The target is a putative D-mannonate oxidoreductase from Enterobacteriaceae.

Target sequence: MQNTLLTAKATLPGYDRNKLVPRIVHLGFGAFHRAHQAVYADILAAEHGSDWGYTEVNLIGGEQQIADLNHQDKLYTVAEMSADAWTARVVGVVKQALHAQVDGLETVLEAMCEPQVAIISLTITEKGYCHSPATGELMLDTR

Starting nanobody, numbered sequentially rather than by an antibody scheme: DVQLVESGGGLVQPGGSLRLSCAASESIERIFSLAWYRQGPGEQRELVAVITRGGSTKYADSVKGRFTISRDNAKNMVYLLMSNLRPEDTAVYYCNRKNFSPWGQGTQVTVSS

The predicted pose of the binder on its target:
């Protein structure tokens, strides 16, 4: 059983997750994306009425990470530190989670081609590029 | 967003048959993979059958040869025909896209003598 003091500081999604549309397909469900980009989308959903959600995809590696995300109904927790306290945010903007090696590359490509998808984004190393036509400059999440 | 609503569950005796229906709120013609899942009492939800846009199917080993998934794009329907039902098939059955949230209410199938 989890420590109740820690769970008492958790922020649950304050919006109706059923209204989210997976408008962004993100390749590489990595720590930076989880802690920053997806949290930003979560804040927009909670505070500004955004309906923008994510399909999260891993292409190589991280099979268990995607499996775990699916077992927890696409919810995950980010620790938020302030000068006064630790709080936890439950991020609720993930609508679908896929792994190319588990679900098949065809399934991933089909998800990317869905008509509601507006942005393809990815986590790249310093040697890679994001080629999304809508978010190239906003994809500086890789540093 | 496409809403999927399950129906057709009920009480059936072992060895019986049942057809589940899944009605979509919008066209399913462009949805690539549709699936039936089930969740028994105290169990995790498990994949039962998948049908692709092209009509290819895949089944869990526990139901292979007894269950048939189909889709009717013109009627916006997905079906699960269940034959030779066993008590262990008792579960709430869900229709959904693969690894997608949220889940519908599901439809209860109870196989009992």

Every structure and every verdict on binding here comes from a computed prediction, not a measurement.

The F32G+S101E variant brings no predicted gain or loss, so the starting design remains the running best. In CDR1, glycine gives up the ring that lay against target E110, while neighbouring binder S33 gains hydrogen bonds to that glutamate. In CDR3, E101 keeps serine's backbone bonds to target K95 and turns a hydrogen bond with target K74 into a salt bridge. It also sits near the negative target D73, so attraction and repulsion may cancel.

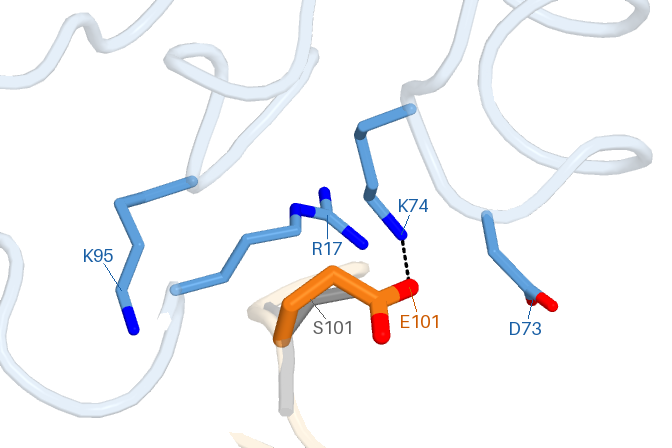
S101E, with the old side chain in gray, the new one in orange and target R17, D73, K74 and K95 in blue. Dashes in these pictures mark polar contacts in a single prediction; some don't hold up in repeat predictions, and the text doesn't count them.

The consequence of N99L+F100L is greatly weakened predicted binding. In the running best, binder N99 hydrogen-bonds to target K74 and D103, and F100 nestles against target P22, K95 and Q96. The variant cannot be placed reliably, so its contacts are unknown. Leucine has neither asparagine's polar amide nor phenylalanine's flat ring, and either loss could matter.

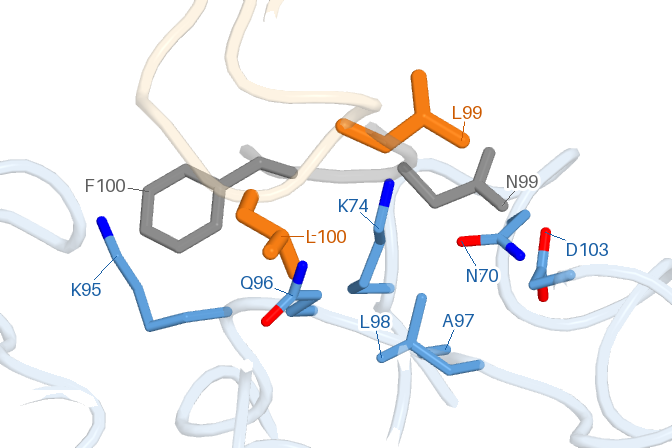
N99L+F100L overlaid on the earlier pose, near target N70, K74, K95, Q96 and D103.

With K58R+K98A, the binder is predicted to hold the target more firmly, and both swaps enter the running best. In CDR2, K58 had no stable partner, whereas arginine hydrogen-bonds to the backbone of target V102 and D103 and rests against G104. Its forked tip carries several donors, which suits backbone carbonyls. In CDR3, A98 loses lysine's contact with target D103 but keeps the backbone bond to target Q96. Binder S33 also gains contacts with target T107 and E110. Neither swap can be credited alone.

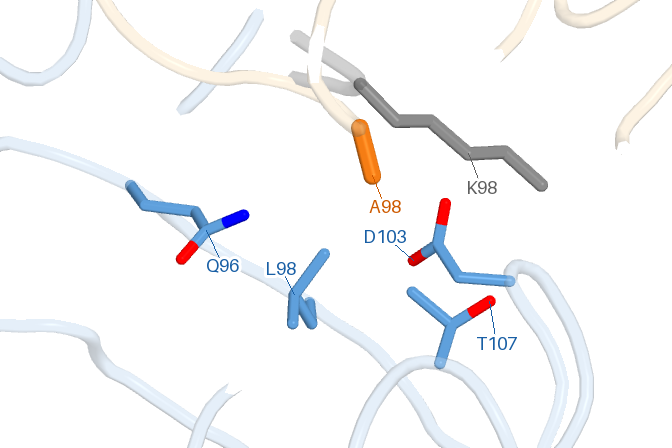
K98A beside target Q96, L98, D103 and T107.

The F32I+P102A variant is one to drop, as it is predicted to bind far worse. Binder F32 lay against target E110, C113 and E114, and P102 against target N18. No dependable pose emerges afterwards. Branched isoleucine may fit CDR1 poorly, or losing proline's rigidity may loosen CDR3.

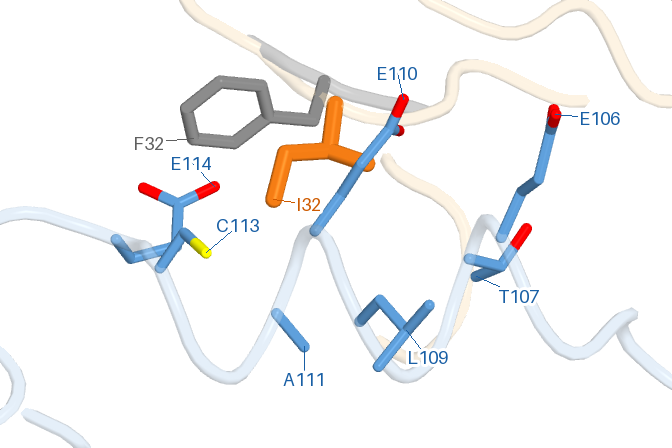
F32I overlaid on the earlier pose, near target E110, C113 and E114.

The consequence of R97K+P102Y is much weaker modelled binding. Binder R97 made a salt bridge with target E114 and a backbone bond to target Q96. Lysine keeps the charge but has less reach and fewer donors, while tyrosine replaces the compact proline beside target N18 with a large ring. Either could disturb CDR3, but the pose is too uncertain to say.

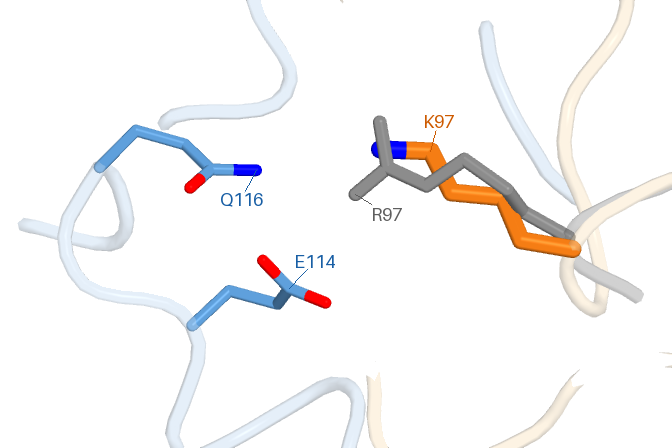
R97K overlaid on the earlier pose, near target E114 and Q116.

With S56P+R58Y, the binder is expected to hold the target far less firmly. Both CDR2 residues supplied hydrogen bonds, S56 to target E106 and R58 to the backbone of target V102 and D103. Proline has no donor, and tyrosine cannot reproduce arginine's charged fork. That plausibly explains why this design finds no convincing position on the target.

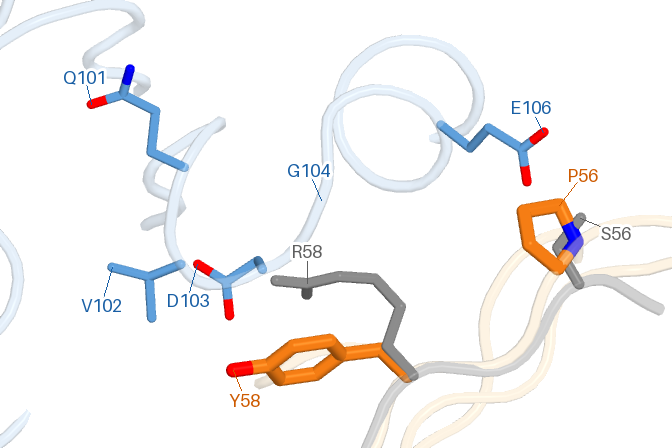
S56P+R58Y overlaid on the earlier pose, near target V102, D103, G104 and E106.

The G54R+S101W variant is a keeper, predicted to bind far better, and becomes the running best. Binder S101 hydrogen-bonded to target K74 and K95. Tryptophan retains the backbone bonds to K95 and spreads across target R17, N18, D73, K74 and K95. Long charged side chains have hydrocarbon stems, so even a polar patch can suit a broad ring. Binder G54 only grazed target E110, and R54 finds no lasting partner, which makes tryptophan the likelier contributor, though it is not tested alone. Elsewhere, binder R30 reaches target P115 and F32 gains a backbone bond to target E114, while binder S33 loses contacts.

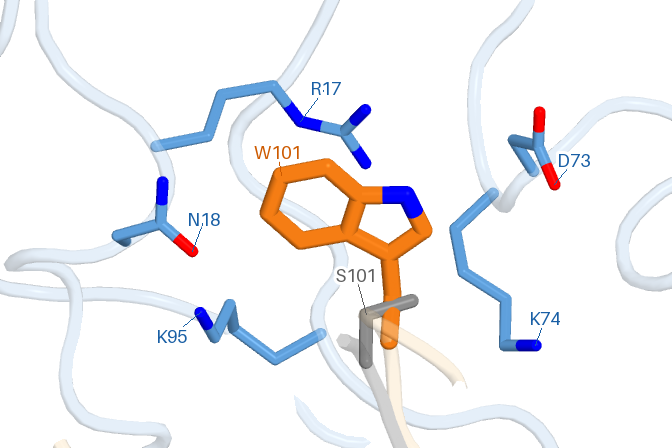
S101W among target R17, N18, D73, K74 and K95.

The consequence of A98L+F100S is sharply weakened predicted binding. Serine is too small to cover the surface that F100 occupied on target P22, K95 and Q96. Leucine adds bulk where A98 offered only a backbone bond to target Q96. Without a trustworthy pose, lost packing and crowding both remain possible causes.

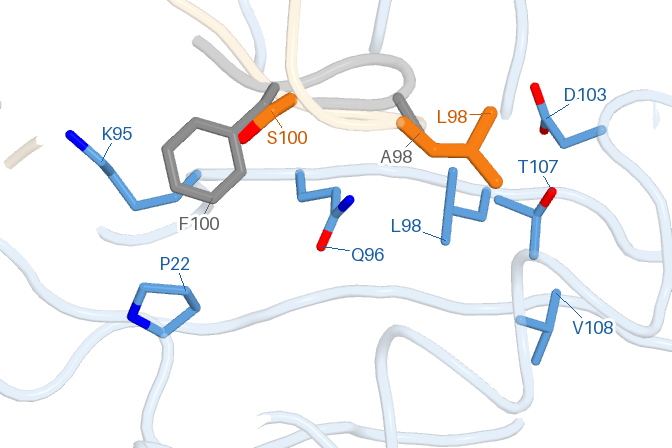
A98L+F100S overlaid on the earlier pose, near target P22, K95, Q96 and T107.

With T52Y+S56Q, the binder holds the target far less firmly in the prediction. Binder T52 touched target E106 and E110, whereas tyrosine meets E106 and T107. The longer Q56 loses serine's hydrogen bond to target E106. CDR1 also loses contacts with target C113, E114 and P115, suggesting that a changed fit in CDR2 spreads to the adjacent loop.

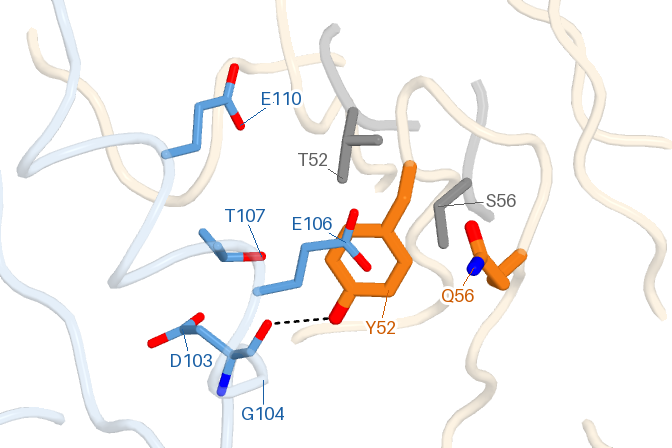
T52Y+S56Q beside target E106, T107 and E110.

The S33D+R58L variant is dropped, with far worse predicted binding. Binder S33 only brushed target T107, E110 and E114, but aspartate would put a negative charge near those glutamates. Leucine cannot make R58's hydrogen bonds to the target backbone. Both explanations are inferences, since the new complex has no reliable arrangement.

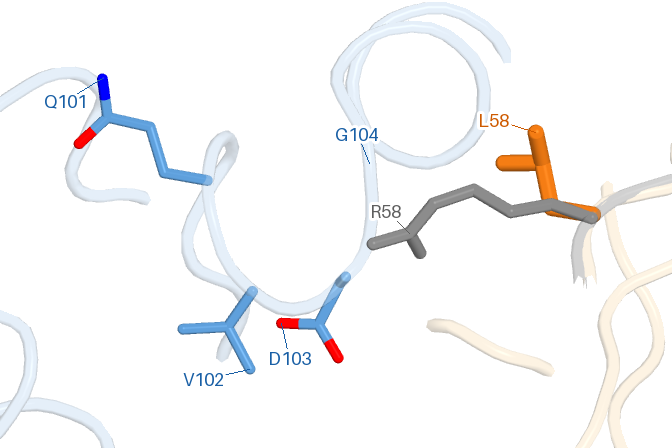
R58L overlaid on the earlier pose, near target Q101, V102, D103 and G104.

The consequence of R58Y+F100L is a large loss of predicted binding. The swaps remove the arginine that bonded to target V102 and D103 and the ring that covered target P22, K95 and Q96. The resulting pose is uncertain, but hydrophobic or aromatic character alone may not replace such specific fits.

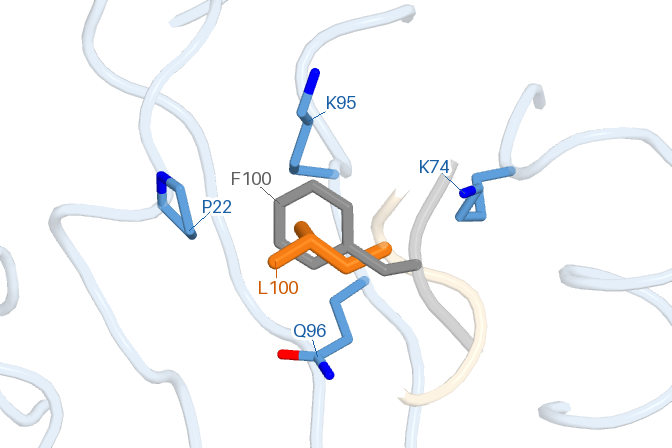
F100L beside target P22, K74, K95 and Q96.

With R58S+W101E, the binder is predicted to hold the target much less firmly. Short S58 loses arginine's hold on the target backbone. E101 again forms a salt bridge with target K74 close to the like-charged D73, but gives up tryptophan's packing against target R17, N18 and K95. CDR1 also loses touch with target P115. Glutamate seemed tolerable in place of serine, but here it probably has much more to replace.

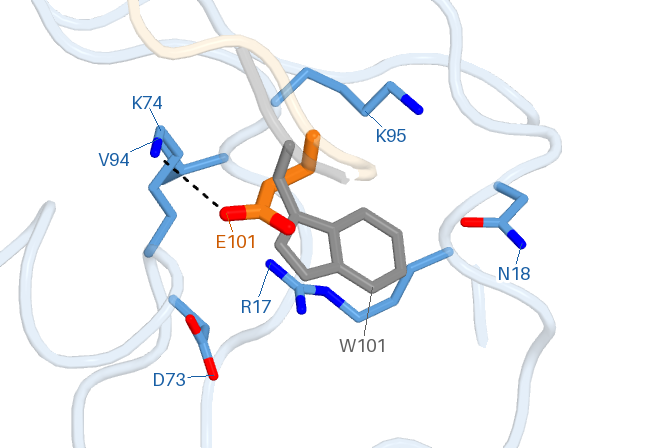
W101E among target R17, N18, D73, K74 and K95.

The S33Y+F100M variant is discarded, as it is computed to bind far worse. Y33 turns serine's glancing contact with target T107 into packing, and M100 touches the same target residues as phenylalanine. However, binder R30 and F32 leave target P115, and binder R53 loses its backbone bond to target E110. Tyrosine may displace its neighbours, or flexible methionine may fill the site less well than a ring.

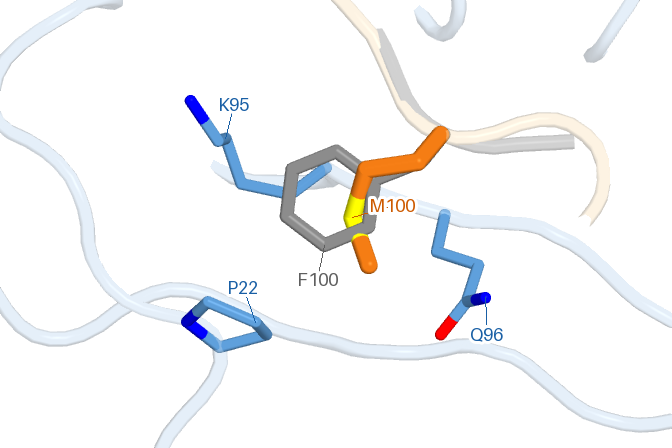
F100M beside target P22, K95 and Q96.

The consequence of A98L+F100M is greatly weakened modelled binding. Binder L98 keeps the backbone bond to target Q96 and adds contact with target T107. M100 stays on target P22 and Q96 but leaves K95, and binder S56 loses its bond to target E106. The added packing apparently does not repay these losses.

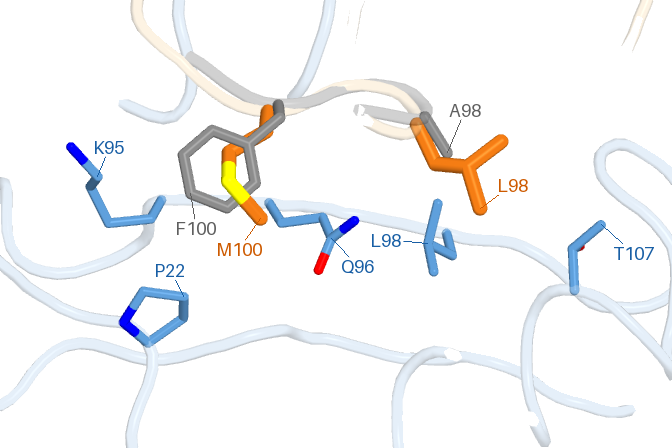
A98L+F100M beside target P22, K95, Q96, L98 and T107.

With F32Y+R58K, the binder is expected to hold the target less firmly. Y32 covers the same target residues as phenylalanine but loses the backbone bond to target E114. K58 merely skims target V102, D103 and G104, where arginine made hydrogen bonds. This suggests that positive charge alone is not enough at binder position 58.

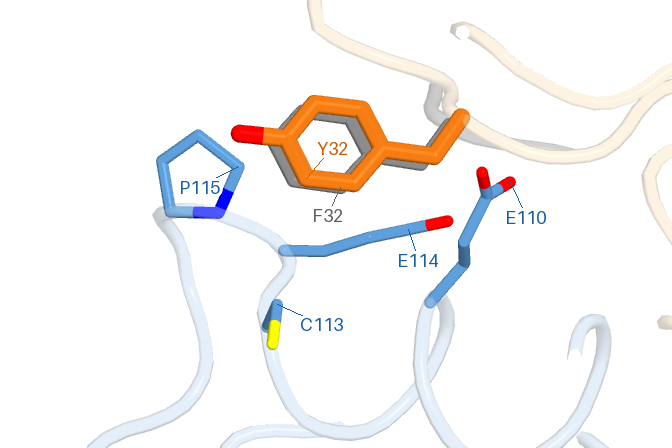
F32Y beside target E110, C113, E114 and P115.

The F32G+T52H variant is a keeper, predicted to bind better, and becomes the running best. G32 sheds the ring's packing but keeps the backbone bond to target E114. H52 retains threonine's contacts with target E106 and E110 and adds T107, whereas the earlier tyrosine lost E110. Binder R53 trades its backbone bond to target E110 for a salt bridge, and W101 loses a hydrogen bond to target K95 while keeping their backbone pairing. Histidine's smaller polar ring may suit this acidic helix, and glycine may make room, but their effects are not separated.

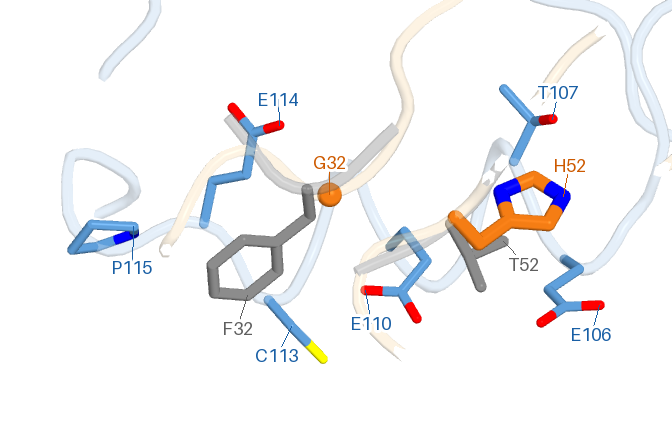
F32G+T52H beside target E106, T107, E110, C113, E114 and P115.

This design is the best overall. It carries F32G+T52H+G54R+K58R+K98A+S101W, has a confidently modelled interface and is predicted to bind far better than the start.

Final sequence: DVQLVESGGGLVQPGGSLRLSCAASESIERIGSLAWYRQGPGEQRELVAVIHRRGSTRYADSVKGRFTISRDNAKNMVYLLMSNLRPEDTAVYYCNRANFWPWGQGTQVTVSS

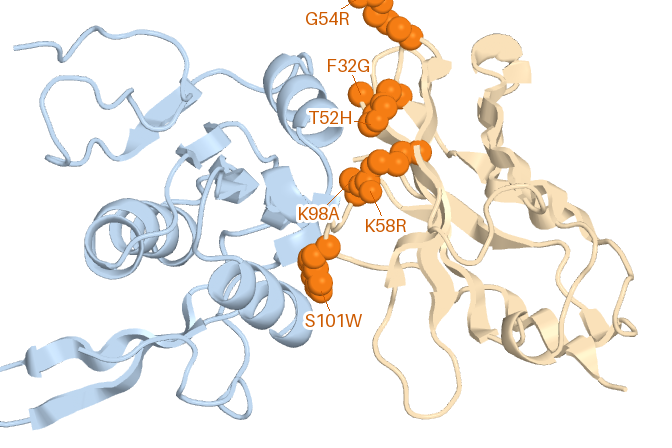
The final complex, with the target in pale blue, the binder in pale orange and side chains that differ from the start as orange spheres.

Because the swaps come in pairs, preferences at single positions are inferences. In CDR3, the predictions favor backbone hydrogen bonds along target K95, Q96 and A97, supported by aromatic side chains: binder F100 against target P22, K95 and Q96, and binder W101 across target R17, N18, D73, K74 and K95. Around these, they favor a binder with small A98, polar N99 and R97 paired with target E114.

In CDR2, the predictions favor R58 for the backbone of target V102 and D103, with S56, H52 and R53 meeting the acidic helix at target E106 and E110. In CDR1, position 32 can do without a ring while its backbone bonds to target E114. Binder R30 on target P115 and framework Q44 on target H71 complete the interface.

The predictions argue against replacing binder R58, F100 or W101, even with similar residues in the first two cases. Designs that enlarge binder S33 or A98, or replace S56 or P102, also fare poorly. What they favor overall is added packing that leaves the main hydrogen bonds and the neighbouring loops in place.